# Shaping an antibody interface with an Icd-like protein

The starting design is an antibody Fv that sits against the strands of the host cell division inhibitor Icd-like protein from Enterobacterales. All structures and binding outcomes here are computed, and none is measured.

Target sequence: MSDHTTPLTGRNSLTPNKFTWRFLAVSRSDRNAKPCRMSVEAPTECEARQVLAPHFILSLAARLPVQEATHA

Starting design: VH: EVQLLESGGGLVQPGGSLRLSCAASGFELYTYNMSWVRQAPGKGLEWVSAIFPIIGFEYYADSVKGRFTISRDNSKNTLYLQMNSLRAEDTAVYYCVKEEEYNEDDFGFGMYSWGRGTTVTVSS VL: QSVLTQPPSVSEAPGQRVTIACSGSSSNSGGGDVSWYQQLPGKAPTLLIYYANYRLSGVSDRFSGSKSGTSASLAISGLQSEDEADYYCAADGDFTTPGVFGGGTKVTVL

This is the structural model for those sequences.
């Protein structure tokens, strides 16, 4: 399963909070493709969907805080 | 408040049929991912079936494929599990489960609401 | 299909801390999350923890979750007799299943 994160560039500075939006995604054009999970960082669900919706049918799977710096 | 109320369980002979119902209240079920999870006596939890309405996908465990059918009646806000050709190993408590958080808080993968369960016993 | 491994049982004295491991959770789906459930005797399971370490509203802060690599853990501090139950982890599944449960852990208060 692939996991993609696509930051929204050029965002409006009046919206300081971002979330990680995860979607269960099914290709609109490839009927043989299995669903996959995709992630987009964006201030709103609408903005997150604008990134992916042209190519995928999307079911919202999560709204998560943007992750803190990670330590192993 | 979200509530899930299962019904339709009972005692049935092998080869028989039952239809389980899950009446939902406090939310409109037609966009939410819903599941049936069962638990055999003294055993763990098993996903039996799930419906993903937005992507148009239905899941069935291998042990029930071809025998069980998940469905919904959105006008009645009710989820169903039609169980045919029942076997002794289908004996379990069957739970209706809502996967997603109802409100606008942060959420992730999880079974957020569970019904009380309905008991199915398949015995000669 | 992926397998989540939990110890079958753990036990500790009242007031102590018990930890339940759930192995294999993060490798089952890229970036997936883990949830934890409590099942009291004769009751339906209830959600405690989602996204590895977020407590559901109303859940005591004696319950905490963590994740490291392919393993997740549930900790119960200040163990009380009311905590005797079965505990299950679950992870976001591949697209042949909606998710996968661990085998469950019985917690006993000595």
């Amino acid at each position: 399963m692939s996991d993609h994160t696509t930051p929204l560039t050029g965002r409006n500075s009046l919206t300081p909070n971002k979330f990680t939006w995860r979607f269960l995604a099914v290709s609109r054009s490839d009927r043989n493709a299995k669903p996959c999970r995709m992630s987009v960082e964006a201030p709103t669900e609408c903005e997150a969907r604008q990134v992916l919706a042209p190519h995928f049918i999307l079911s919202l799977a999560a709204r998560l805080p943007v992750q803190e710096a990670t330590h192993a | 408040e979200v509530q899930l109320l299962e019904s339709g369980g009972g005692l049935v002979q092998p080869g028989g049929s039952l239809r389980l119902s899950c009446a939902a209240s406090g939310f409109e079920l037609y966009t939410y991912n819903m599941s049936w999870v069962r638990q055999a006596p003294g055993k763990g939890l098993e996903w039996v079936s799930a419906i993903f309405p937005i992507i148009g996908f239905e899941y069935y465990a291998d042990s029930v494929k071809g025998r069980f059918t998940i469905s919904r009646d959105n006008s009645k806000n009710t989820l169903y599990l039609q169980m045919n050709s029942l076997r002794a190993e289908d004996t379990a408590v069957y739970y209706c489960v809502k996967e997603e958080e109802y409100n606008e808080d942060d959420f992730g993968f999880g079974m957020y609401s569970w019904g009380r369960g309905t008991t199915v016993t398949v015995s000669s | 299909q992926s397998v989540l491994t939990q110890p079958p049982s753990v036990s500790e004295a009242p007031g102590q801390r018990v930890t339940i491991a759930c192995s294999g959770s993060s490798s089952n789906s890229g970036g997936g999350d883990v949830s934890w459930y409590q099942q009291l005797p004769g009751k339906a399971p209830t959600l405690l923890i989602y996204y590895a370490n977020y407590r559901l509203s109303g859940v005591s802060d004696r319950f905490s979750g963590s994740k490291s690599g392919t393993s997740a853990s549930l900790a119960i501090s200040g163990l009380q007799s009311e905590d005797e139950a079965d505990y299950y982890c679950a992870a976001d599944g591949d697209f042949t299943t909606p998710g996968v449960f661990g085998g469950g852990t019985k917690v006993t208060v000595l």

Numbering is sequential along each chain. HC and LC mark the antibody's heavy and light chains, and unprefixed residues belong to the target.

CDR-H2 covers L24, V26 and S59. In CDR-H3, HC F107 lies along L60 to R63 and pairs its backbone with that of R63. CDR-L2 meets L64 and P65, CDR-L1 reaches R22, and CDR-L3 rests on L24 and P35 to R37.

## The arginine pair and neighbouring strands

Trial 1 combines HC F52Y, LC D92E and LC T96P. The original phenylalanine touches L24, the aspartate forms a salt bridge with R37, and the threonine has no lasting contact. The modelled interface improves, making this the running best. HC Y52 stays on L24 and LC P96 remains free, while LC E92 bridges both R22 and R37. Glutamate's extra reach is a plausible cause, though it is not tested alone.

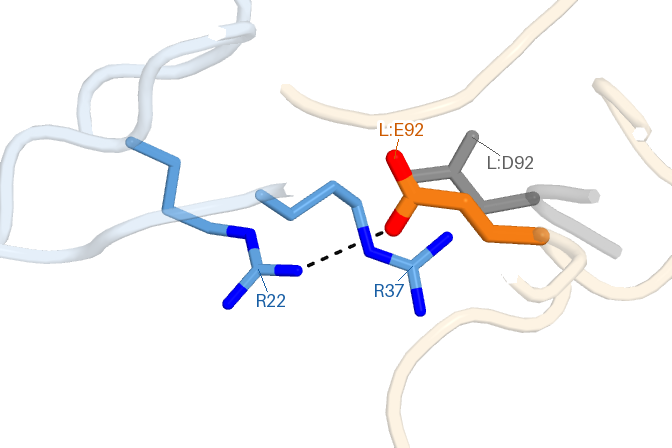
LC D92E beside R22 and R37, with the old side chain gray, the new one orange and target residues blue. Throughout, dashed lines are the polar contacts of just the one model drawn; some don't hold up in repeat predictions, and the text doesn't count them.

Trial 2 pairs HC N33R, where asparagine grazes L24 and S59, with HC F107N, which removes the ring lying along L60 to R63. The pair is predicted to be very harmful. The variant cannot be placed reliably, so its contacts are unknown. Lost nonpolar packing, a crowded arginine or both could be responsible.

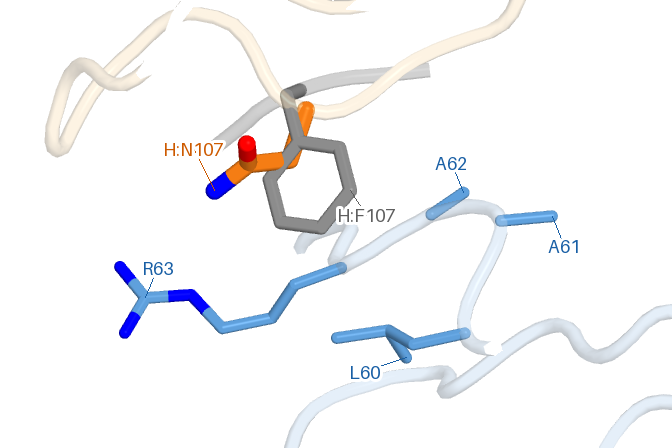
HC F107N beside L60, A61, A62 and R63, with the variant laid onto the earlier pose.

Trial 3 makes HC I55L, where isoleucine touches L24, V26, P35 and I57. The modelled interface deteriorates. Leucine trades P35 for S59 and keeps the rest. Since the side chains are isomers, their branching presumably affects the fit in this setting.

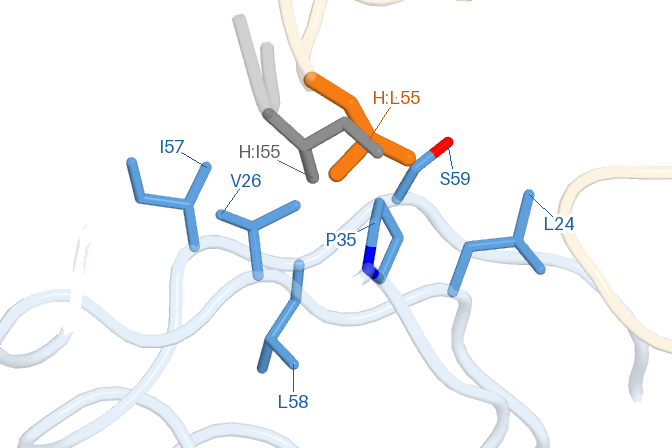
HC I55L among L24, V26, P35 and I57 to S59.

## The heavy-chain loops along I57 to P65

Trial 4 introduces HC D106Y, replacing an aspartate that pairs with R63 and touches P65. The mutation is predicted to be helpful and is kept. The pose shifts, and tyrosine settles against F19, L64 and P65. HC Y102 gains a backbone hydrogen bond to R63 and LC Y51 reaches P65, while HC I55 leaves I57. Covering this nonpolar patch seems worth more than the salt bridge.

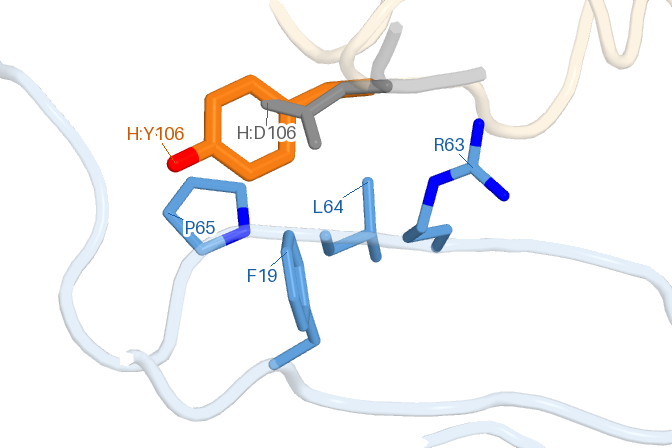
HC D106Y with F19, R63, L64 and P65.

Trial 5 joins HC I54E, at a residue resting on S59, to HC E101R, at one with no stable partner. The modelled interface improves, and both carry forward. In a shifted pose, HC E54 keeps S59 and pairs with R49, while HC R101 finds no steady contact. HC I55 exchanges P35 for I57 to S59, and HC Y102 releases L60 and R63. Either the new charge pair or the repacking may explain the gain.

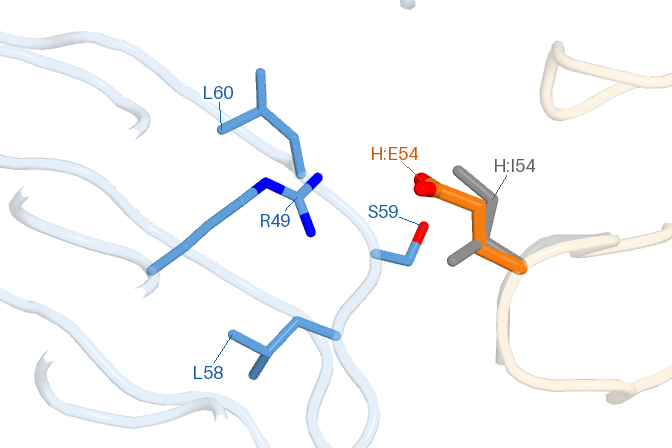
HC I54E near R49 and L58 to L60, with the old binder laid onto the new pose.

In trial 6, HC F27T alters a residue that does not engage the target, and HC F109D one that only brushes A61. Together they are predicted to be harmful. The pose moves, HC T27 stays unengaged, and HC D109 forms a salt bridge with R22 as LC D33 loses its own. Merely exchanging partners may not repay the removal of rings that could support the loops.

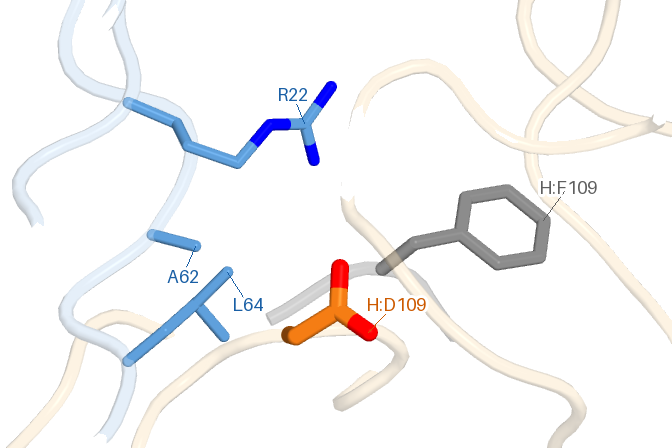
HC F109D near R22, A62 and L64, with the old binder laid onto the new pose.

Trial 7 combines HC E99D with HC Y106L. The glutamate skims L60, and the tyrosine by now covers P16, F19 and R63 to P65. The modelled interface deteriorates sharply. HC D99 loses touch, and HC L106 makes only a backbone hydrogen bond to R63. As the pose shifts, HC F107 slides toward F19 and L64, giving up L60, A62 and its backbone pairing. A large ring at HC position 106 may help hold the loop in register, although the shortened acid could also matter.

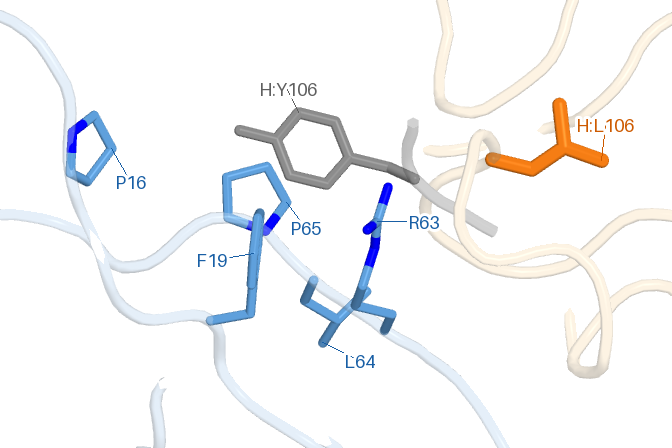
HC Y106L with P16, F19 and R63 to P65.

## The nonpolar patches around L24 and L64

Trial 8 revisits HC I55L, now with LC F95M. The isoleucine contacts L24, V26 and I57 to S59, and the phenylalanine contacts L24 and P35. The combination is predicted to be helpful and becomes the running best. HC L55 keeps the same partners, LC M95 adds C36 and R37, and the backbones of LC T97 and LC P98 bond to R37. HC E54 swaps its R49 salt bridge for a hydrogen bond to S59, and LC D33 releases R22. Flexible methionine may let CDR-L3 settle closer. Leucine's share is unclear, because the pose has changed since trial 3.

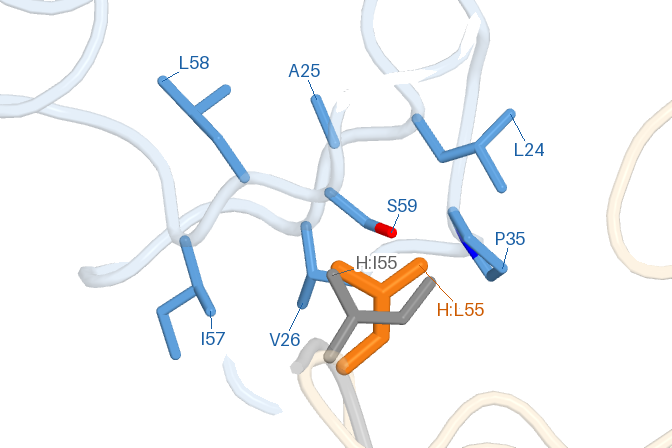
HC I55L among L24 to V26, P35 and I57 to S59.

Trial 9 makes HC Y106F, at the ring against F19 and R63 to P65, and LC P96N, at a proline without a target partner. The modelled interface deteriorates greatly. HC F106 retains its neighbours and adds P16. LC N96 meets K34, LC M95 loses L24 and P35, and HC E54 trades its S59 hydrogen bond for R49. Proline may have braced CDR-L3, but a role for the tyrosine hydroxyl cannot be excluded.

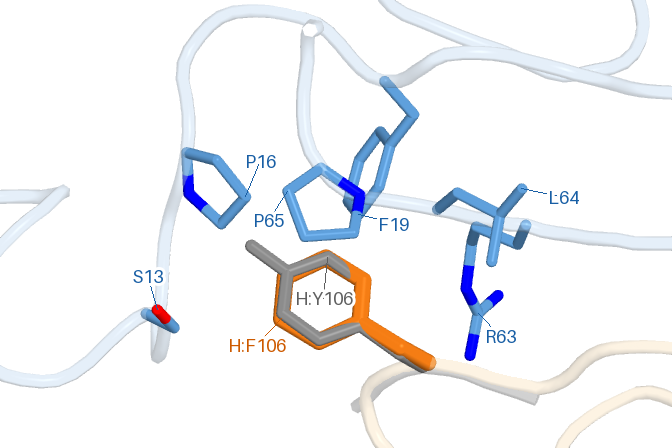
HC Y106F with S13, P16, F19 and R63 to P65.

## Contacts around S59, A61 and P65

Trial 10 brings together HC N103S, HC G108S and LC T97V. The asparagine has no regular contact, the glycine grazes A61 and A62, and the threonine backbone bonds to R37. The set is predicted to be harmless but offers no clear gain, so the running best stands. HC S103 stays free, HC S108 brushes A61, A62 and L64, and LC V97 only skims R37. The lost hydrogen bond appears dispensable.

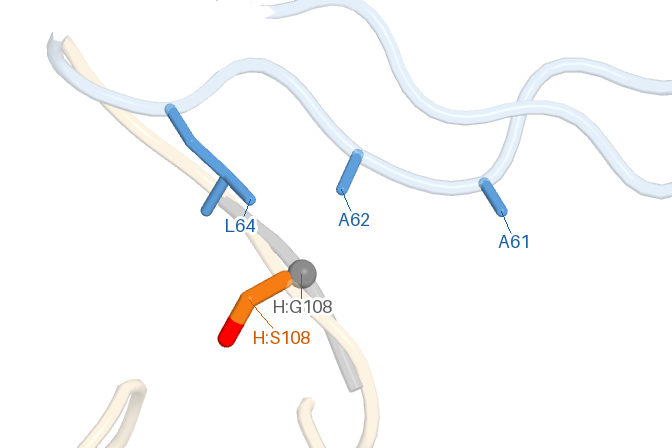
HC G108S beside A61, A62 and L64.

Trial 11 tests HC N33D, where asparagine hydrogen-bonds to S59, with LC G32Y, where glycine has no steady partner. The modelled interface holds about level, and neither is kept. HC D33 only grazes L24 and S59, and LC Y32 finds no purchase, suggesting that neither change matters much.

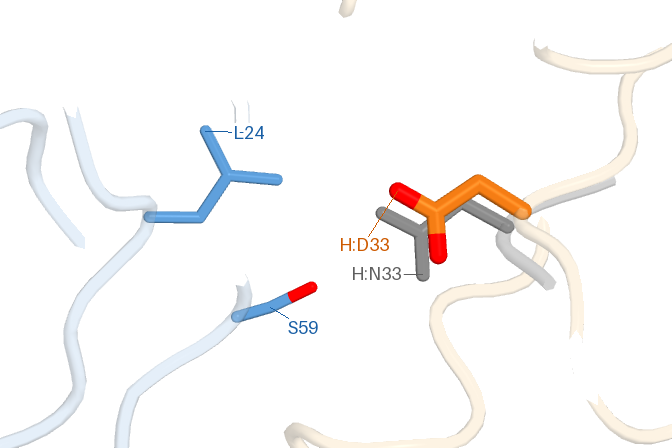
HC N33D near L24 and S59.

Trial 12 replaces the tyrosines on L24 and P65 through HC Y52K and LC Y54H, respectively. This is predicted to be strongly harmful. HC K52 still reaches L24, but LC H54 scarcely meets P65. Hydrogen bonds also disappear from HC N33 to S59 and from LC T97 and LC P98 to R37. A charge beside leucine and a smaller ring against proline are both plausible costs.

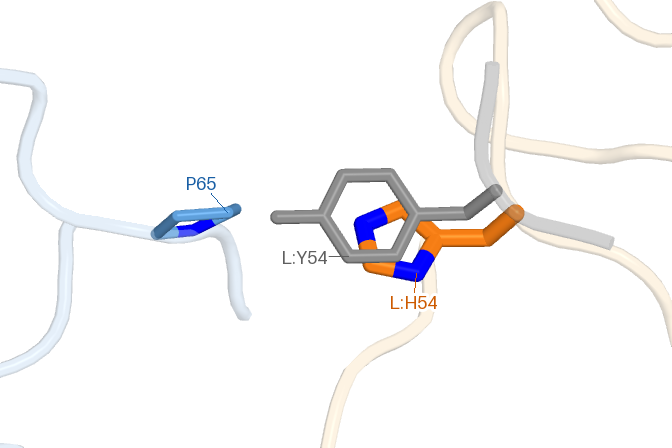
LC Y54H beside P65, with the old binder laid onto the new pose.

Trial 13 isolates HC N33D, again replacing the asparagine bonded to S59. It is predicted to be harmless, and the running best is unchanged. Aspartate lightly touches L24 and S59, and LC T97 loses its bond to R37. Neither hydrogen bond seems essential.

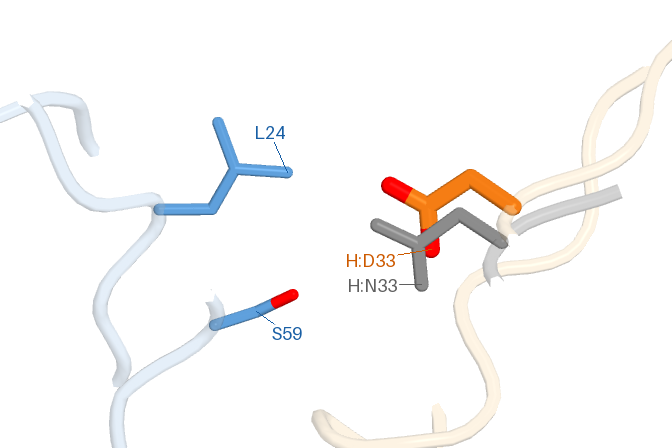
HC N33D with L24 and S59.

## CDR-H2 and CDR-L3 around V26 and P35

Trial 14 combines HC Y52F, at the ring on L24, with HC L55F, at the leucine spanning L24, V26 and I57 to S59. A large deterioration of the modelled interface follows. HC F52 leaves L24 and merely grazes S59, HC F55 loses V26, and LC M95 loses C36 and R37. HC E54 exchanges its S59 hydrogen bond for R49. Since HC F52 sits on L24 in the starting design, added bulk at HC position 55 is a likely, though unisolated, cause.

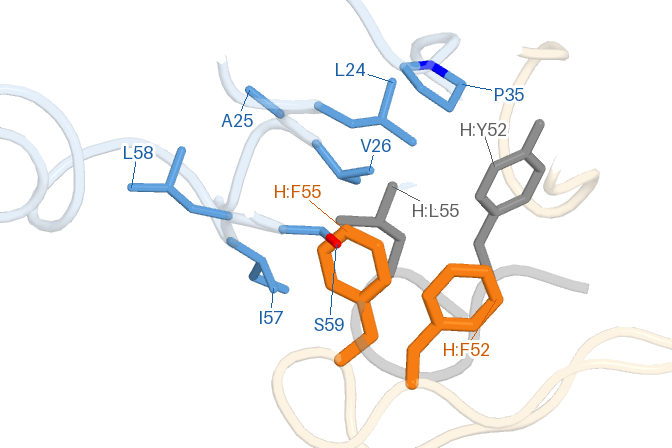
HC L55F and HC Y52F among L24 to V26, P35 and I57 to S59.

Trial 15 pairs HC F57L, at a ring on V26 and P35, with LC M95D, where methionine covers L24 and P35 to R37. The mutations are predicted to be harmful. Both residues keep their partners, LC D95 adds a salt bridge to R37 and a hydrogen bond to its backbone, and LC E92 packs against R22. LC P98 loses its R37 bond, and HC E54 again switches its polar contact to R49. Stripping water from a carboxylate beside nonpolar residues may outweigh the additions, and the smaller leucine may also contribute.

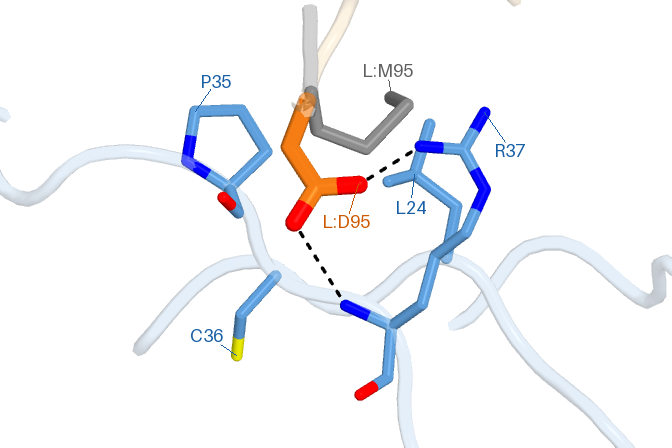
LC M95D with L24, P35, C36 and R37.

## The interface as a whole

The best design comes from trial 8 and is predicted to be far better than the start. It carries HC F52Y, I54E, I55L, E101R and D106Y, together with LC D92E, F95M and T96P.

Final design: VH: EVQLLESGGGLVQPGGSLRLSCAASGFELYTYNMSWVRQAPGKGLEWVSAIYPELGFEYYADSVKGRFTISRDNSKNTLYLQMNSLRAEDTAVYYCVKEERYNEDYFGFGMYSWGRGTTVTVSS VL: QSVLTQPPSVSEAPGQRVTIACSGSSSNSGGGDVSWYQQLPGKAPTLLIYYANYRLSGVSDRFSGSKSGTSASLAISGLQSEDEADYYCAAEGDMPTPGVFGGGTKVTVL

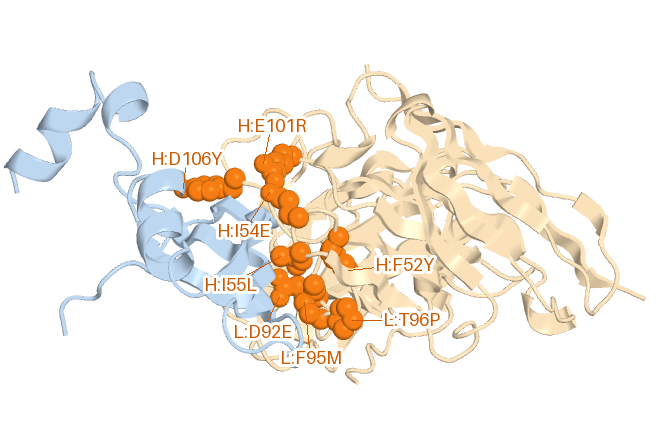
The final complex, with the target pale blue, the binder pale orange and side chains that differ from the start as orange spheres.

The predictions favor aromatic coverage of the L60 to P65 stretch by HC Y106, HC F107, LC Y51 and LC Y54, with backbone pairing at R63. Tyrosine in place of aspartate at HC position 106 is the only gain shown in isolation, so other preferences are more tentative. Around L24, V26 and P35, the favored arrangement has rings at HC positions 52 and 57, a medium aliphatic residue at HC position 55, and flexible, nonpolar LC M95 beside LC P96. Glutamate suits LC position 92, between R22 and R37, and HC position 54, within reach of S59 or R49.

The predictions argue against shrinking the contacting rings, enlarging HC position 55 or placing charge directly against L24. An added salt bridge appears to be a poor exchange for well-fitted nonpolar packing on this target.